The starting design was a 94-residue minibinder containing both helices and β-strands, and it had no reliably predicted position on its target, an ArsR family transcriptional regulator from Tistrella. All structures and effects described here came from structure prediction, and none was measured in a binding experiment.

Target sequence: MTERDLTDRMDPAAGRRLAILRILIDQDGAANESVIGTNLWALQYRGLASAPDTVRADLDHLRDAGLVRTDWYRGMVMGAEITPRGRLYLRRQVPAVPGVAYPLIGD

Starting binder sequence: SIEEEVREEAERILGDDLEFDLLERGKDEDDYVAVQFSITKSDDDMASGTYLIDKEDPDEAEEVGKAIPPGFDEDDMAEISEFILSKFAERIQQ

Backbone model:
């Protein structure tokens, strides 16, 4: 499935949330909201799409889906860690969840 | 506003045509204020920083995230960061 096919299908938030899971893998399983936002911006999620409140809402969604755990540094900075289920999601080994794009076959 | 003052200082140091974003977080009952900023030059380079300011010691900020790509001078970014933190420290101490 091409990048264009994903765009044609999708709520941009669903693609962004999948990207967050991939960012967490690249960050050895965990990252804070600042690292996530900078990486999303680099992946062309610009403006509000990489804003801190958007990142927090995306992390809440992923946590509610069981794909990440979240915590708070000093009560002020949100962090996330990919769960075992989140890793399986990236391998298409658990069912697709609403609001999170399902990864392409491969890798 | 602090955001307007910081934008002007960033433009003085880095030049015009910047996209500057500033986010502050913290409730009255929290011990900290979190400050996150980003500066984008017109060509897709973005620098960013995230700091925690202790309300009981506002001149001592903790850096919790930073990105300075090659298109940004580290000394310039330090000057801008120090300016941002000083404006928040002043306000906290009012």
């Amino acid at each position: 499935m091409t990048e264009r096919d994903l765009t044609d299908r999708m709520d941009p938030a669903a693609g962004r949330r999948l990207a967050i899971l991939r960012i967490l893998i690249d960050q050895d399983g965990a990252a804070n909201e600042s690292v996530i936002g900078t990486n999303l911006w680099a992946l062309q999620y610009r403006g509000l799409a990489s804003a801190p409140d958007t990142v927090r809402a995306d992390l809440d969604h992923l946590r509610d889906a069981g794909l990440v755990r979240t915590d708070w540094y000093r009560g002020m900075v949100m962090g996330a860690e990919i769960t075992p289920r989140g890793r399986l999601y990236l391998r298409r080994q658990v069912p697709a969840v609403p609001g999170v794009a399902y990864p392409l076959i491969g890798d | 506003s602090i955001e307007e003052e910081v934008r002007e200082e960033a433009e003085r140091i880095l030049g015009d045509d910047l996209e500057f974003d500033l986010l502050e977080r913290g409730k009255d009952e929290d011990d900290y204020v979190a400050v996150q900023f980003s500066i984008t030059k017109s060509d897709d380079d973005m620098a960013s920083g995230t700091y925690l300011i202790d309300k009981e010691d506002p001149d001592e900020a903790e850096e919790v995230g930073k990105a300075i790509p090659p298109g940004f001078d580290e000394d310039d970014m330090a000057e801008i960061s120090e300016f941002i933190l000083s404006k928040f420290a002043e306000r906290i101490q009012q």

Each mutant was built on, and compared with, the best design up to that point, called the incumbent.

## Mutant 1: M46K

M46K, in the binder's third strand, was predicted to improve binding greatly. With methionine there, the binder had no settled placement, whereas Lys46 lay against Thr38 and Trp41 in a target helix. Lysine's hydrocarbon stem can rest on an aromatic ring while its charged tip stays in water, which may have suited this spot. The mutant became the incumbent.

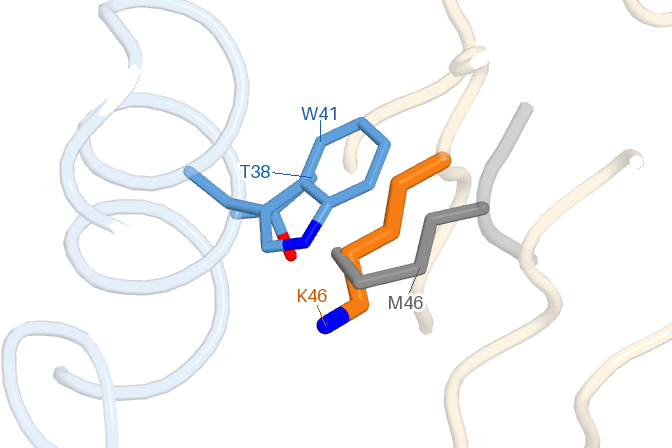
M46K beside target Thr38 and Trp41, with the old side chain in gray, the new one in orange and target residues in blue. Only one of the repeated predictions is pictured each time, with dashes for its possible hydrogen bonds; some don't hold up in repeat predictions, and the text doesn't count them.

## Mutant 2: R25F

Changing the first strand with R25F was predicted to impair binding severely. Binder Arg25 had been close to target Arg56, a potentially repulsive pairing, yet with phenylalanine the complex had no dependable arrangement. The rigid ring may have fitted poorly, though the contacts did not establish a cause. Arg25 stayed.

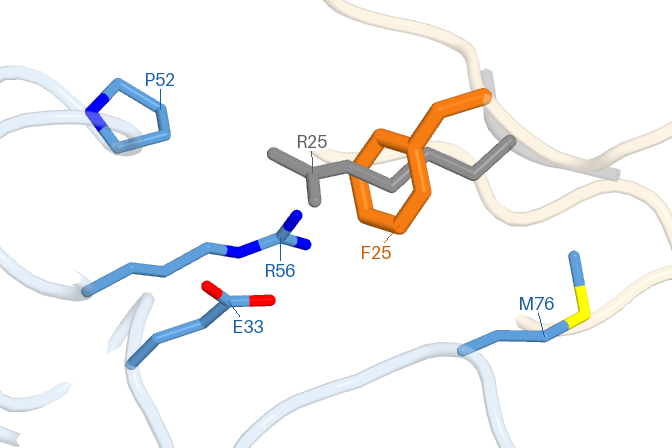
R25F with target Glu33, Pro52, Arg56 and Met76.

## Mutant 3: K46L

K46L was predicted to impair binding and was not kept. Leucine still touched target Trp41 but, unlike lysine, missed Thr38. Binder Ala67 also lost Thr38, and a new salt bridge from binder Arg25 to target Asp53, among other shifts, did not compensate. The shorter, branched side chain seemed less able to span the two helix residues.

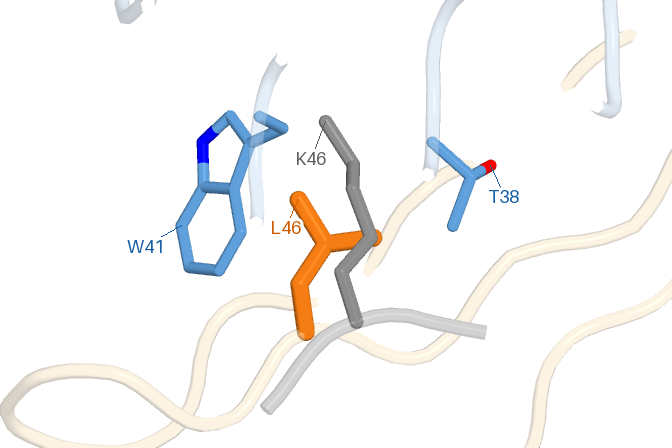
K46L next to target Thr38 and Trp41.

## Mutant 4: K46W

A large impairment of binding was predicted for K46W. Lysine's contacts with target Thr38 and Trp41 gave way to a complex whose geometry was uncertain. A broad, stiff indole was probably a poor substitute for a slender, flexible chain, and the incumbent stood.

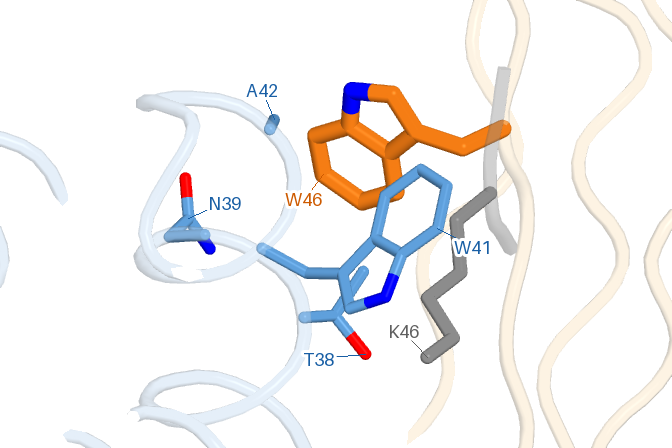
K46W with target Thr38, Asn39, Trp41 and Ala42.

## Mutant 5: V64R

V64R, in the fourth strand, was predicted to impair binding. Valine had nestled against target Asn32 and Tyr73. Arginine retained Tyr73 but exchanged the packing against Asn32 for a backbone hydrogen bond, and its charge found no partner. The site appeared to prefer a compact nonpolar group, and valine was retained.

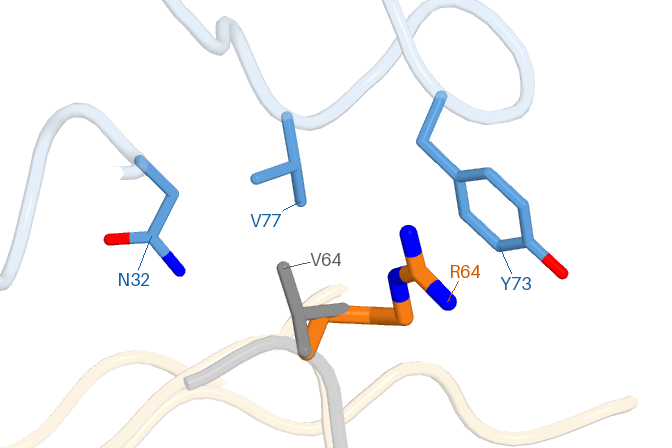
V64R among target Asn32, Tyr73 and Val77.

## Mutant 6: V64I

At the same position, V64I was predicted to improve binding, and it was carried forward. Isoleucine met the same target residues as valine, Asn32 and Tyr73. Elsewhere, binder Asp30 and Tyr32 came against target Met76, while the salt bridge from binder Glu62 to target Arg74 disappeared. The extra carbon plausibly filled the site better while preserving the β-branching that suits a strand.

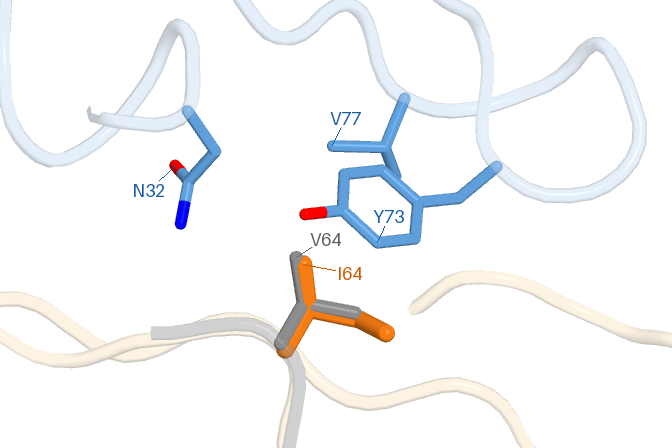
V64I among target Asn32, Tyr73 and Val77.

## Mutant 7: R25K/D45N/S48I/A67S

Together, R25K/D45N/S48I/A67S were predicted to impair binding sharply. In the incumbent, Arg25 sat near target Arg56, Asp45 grazed Trp41, Ser48 hydrogen-bonded to Thr38, and Ala67 rested against that same threonine. The mutant could not be placed with confidence and was discarded. Removing the serine hydroxyl and making Ala67 polar may have disturbed the fit around Thr38, but no single mutation could be blamed.

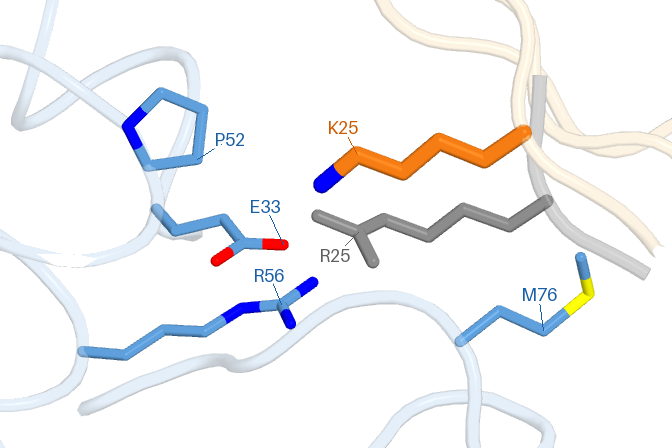
R25K, one of the mutations in this set, with target Glu33, Pro52, Arg56 and Met76.

## Mutant 8: K46A

K46A was predicted to impair binding heavily, so lysine remained. Cutting the side chain to a methyl group removed the stem that had covered target Thr38 and Trp41, and the binder's position again became uncertain. This suggested that lysine contributed directly, beyond simply relieving a problem caused by methionine.

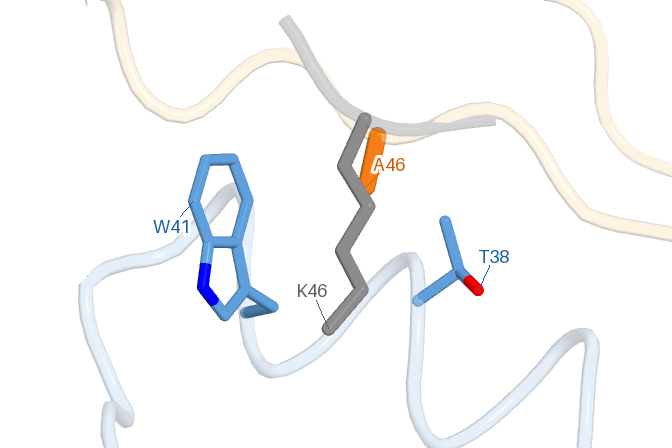
K46A laid onto the earlier design's pose, beside target Thr38 and Trp41.

## Mutant 9: L52I

The third-strand mutation L52I was predicted to improve binding and gave a new incumbent. Both side chains contacted target Tyr73 and Arg74, but isoleucine reached Val77 where leucine had reached Met76. Because the two are isomers, the gain probably came from shape or from isoleucine's greater preference for strands.

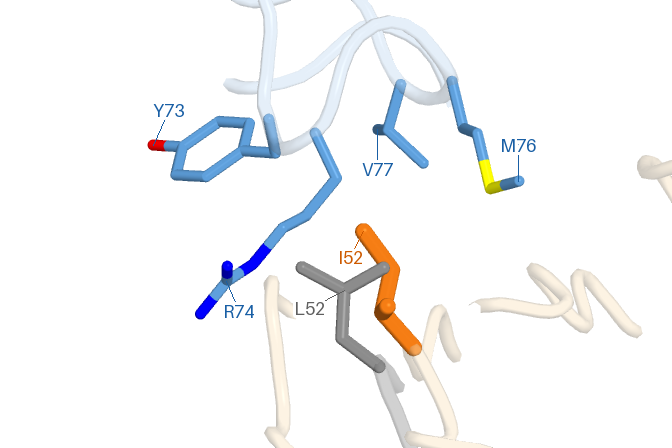
L52I with target Tyr73, Arg74, Met76 and Val77.

## Mutant 10: T40I

T40I, in the second strand, left predicted binding essentially unchanged. Threonine and isoleucine each leaned on target Trp41, so either β-branched side chain apparently served. A hydrogen bond from binder Asp44 to target Gln44 was lost, and the mutation was not adopted.

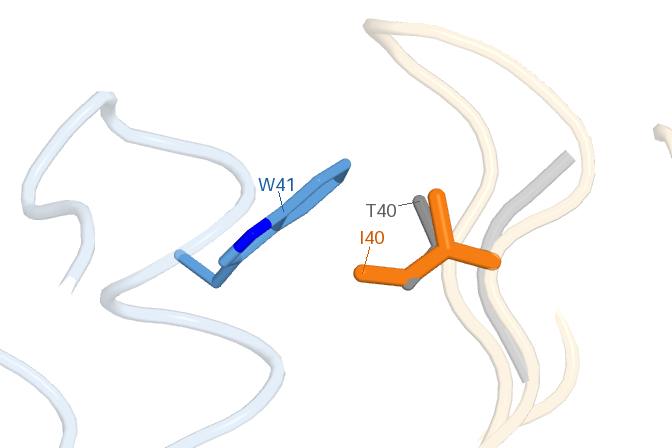
T40I beside target Trp41.

## Mutant 11: A78E

No appreciable change in binding was predicted for A78E, in the binder's second helix. Neither alanine nor glutamate made lasting contact with the target. Hydrogen bonds from binder Asp43 and Asp44, to target Arg46 and Gln44 respectively, dropped out without evident cost. The incumbent was retained.

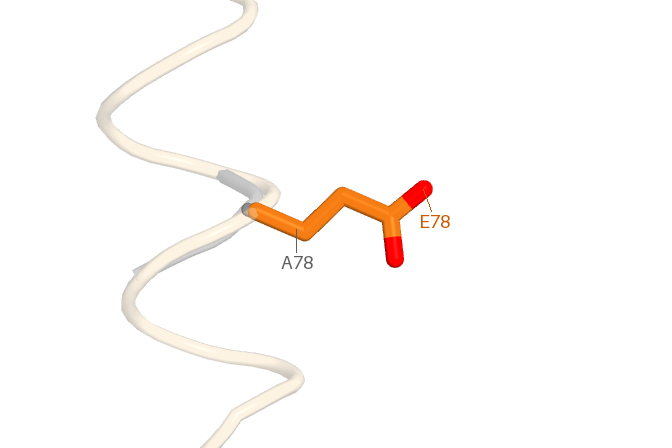
A78E, with no target residue near enough to be drawn.

## Mutant 12: T50P

T50P was predicted to impair binding markedly and was rejected. In the third strand, Thr50 had hydrogen-bonded to target Ser34 and touched Val77, whereas proline only pressed against Ser34. Binder Gln36 also lost its bond to target Glu33, and binder Asp44 lost its links to target Gln44 and Arg46. Proline lacks both a hydroxyl and a backbone NH, so it may have distorted the sheet as well as removing a polar contact.

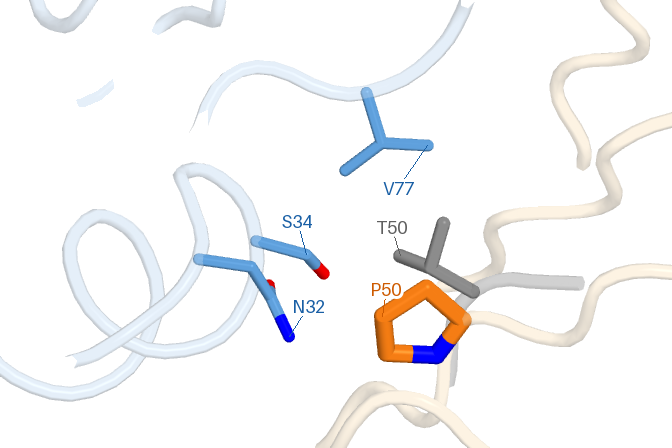
T50P with target Asn32, Ser34 and Val77.

## Mutant 13: Q36Y

In the second strand, Q36Y was predicted to impair binding substantially. Tyrosine preserved glutamine's hydrogen bond to target Glu33, added packing against Glu33 and Ser34, and bonded to the Met76 backbone. The salt bridge from binder Glu62 to target Arg74 also returned. However, binder Asp30 and Tyr32 both left Met76, suggesting that the ring gained local contacts at the expense of the wider fit. Glutamine stayed.

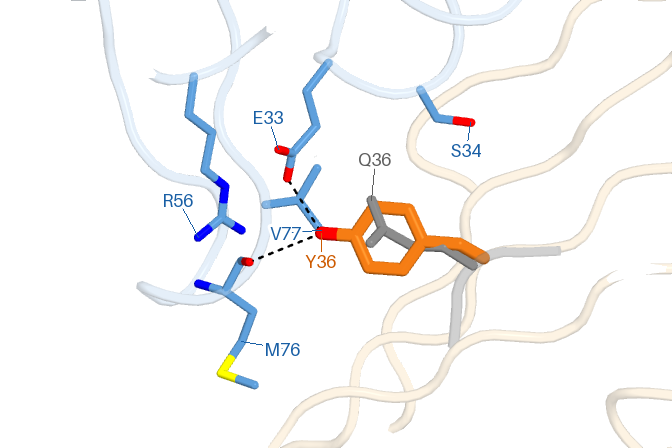
Q36Y with target Glu33, Ser34, Arg56, Met76 and Val77.

## Mutant 14: K46Q

For K46Q, the prediction was a large impairment of binding, and the incumbent held. Glutamine still touched target Trp41 and formed a hydrogen bond to Thr38 in place of lysine's packing, while binder Asp44 lost its bond to target Gln44. With methionine, leucine, tryptophan and alanine also inferior, the position seemed to need both length and positive charge, although no salt bridge explained the charge preference.

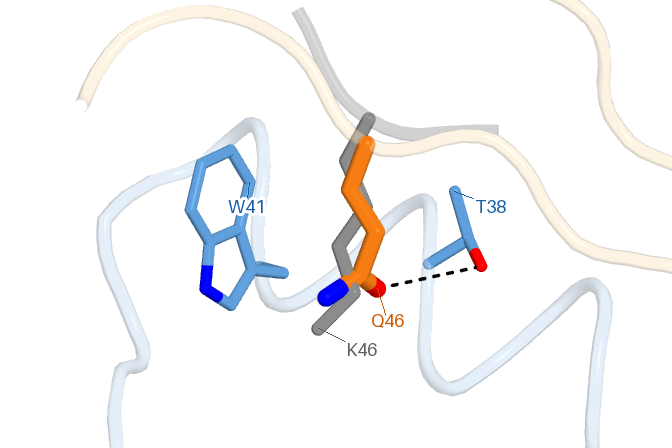
K46Q next to target Thr38 and Trp41.

## Mutant 15: R25V/V33I/Q36I/T50S

The combination R25V/V33I/Q36I/T50S was predicted to improve binding and became the incumbent. Val25 lay against target Met76, ending the like-charge pairing with Arg56, and Ile33 only brushed Met76, as valine had. Ile36 traded the hydrogen bond to target Glu33 for nonpolar contact with Val77. Ser50 bonded to target Asn32, giving up threonine's contacts with Ser34 and Val77.

Binder Ile64 also moved its packing from Asn32 to Val77, which Ile52 no longer touched. Better nonpolar coverage of Met76 and Val77 was a plausible explanation, but no mutation's contribution was isolated.

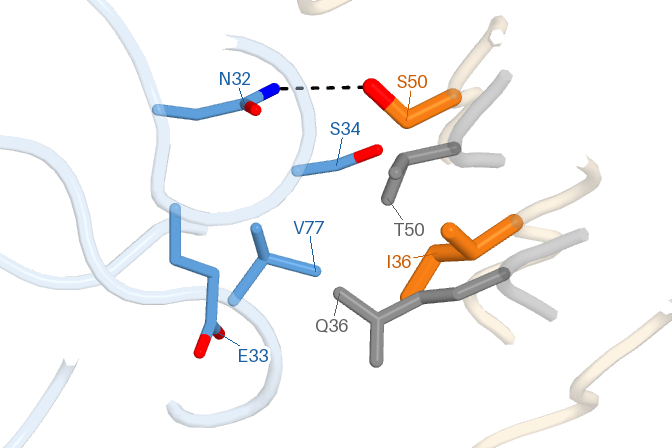
T50S and Q36I with target Asn32, Glu33, Ser34 and Val77.

## Mutant 16: A34Q

A34Q, in the second strand, was predicted to impair binding considerably and was not kept. Alanine had fitted against target Met76, whereas glutamine only skimmed Glu33, Arg56, Met76 and Val77. Binder Ile36 lost target Val77 and Ser50 lost Asn32, although binder Glu62 gained contact with target Tyr73. The longer polar side chain probably prevented the surfaces from closing.

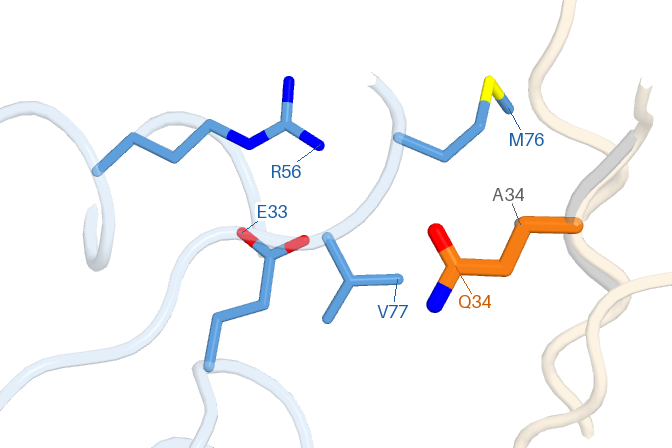
A34Q with target Glu33, Arg56, Met76 and Val77, the old binder laid onto the new pose.

## The final design and the target's preferences

The best design overall was mutant 15, carrying R25V/V33I/Q36I/M46K/T50S/L52I/V64I. It had a confidently modelled interface and was predicted to bind far better than the starting design.

Final binder sequence: SIEEEVREEAERILGDDLEFDLLEVGKDEDDYIAVIFSITKSDDDKASGSYIIDKEDPDEAEEIGKAIPPGFDEDDMAEISEFILSKFAERIQQ

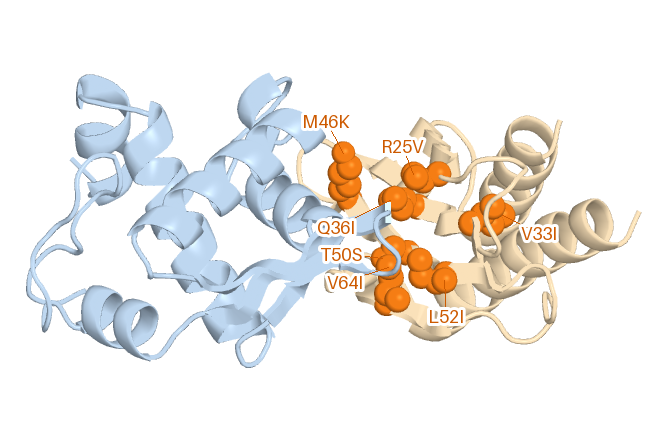
The final complex, with the target in pale blue, the binder in pale orange and side chains that differ from the start as orange spheres.

The predictions favored a binder sheet that covered two patches. At target Thr38 and Trp41, the clearest preference was for lysine at binder position 46. Binder Ser48 and Ala67 supplied a hydrogen bond and a small contact to Thr38, and position 40 accepted threonine or isoleucine against Trp41. Nearby, binder Asp43 and Asp44 engaged target Arg46, though the Asp43 bond appeared dispensable.

Around target Tyr73, Arg74, Met76 and Val77, the predictions favored compact aliphatic side chains: isoleucine at binder positions 52 and 64, alanine at 34 and, on the evidence of a combined mutant only, Val25 and Ile36. Binder Asp30 and Tyr32 helped cover Met76, with Tyr32 also bonding to Arg74, and Ser50 offered a hydroxyl to target Asn32.

The predictions disfavored aromatic rings at binder positions 25, 36 and 46, long polar or charged side chains at 34 and 64, proline at 50, and every tested replacement of Lys46. Side chains that preserved the fit across both patches fared better than those that merely added local contacts.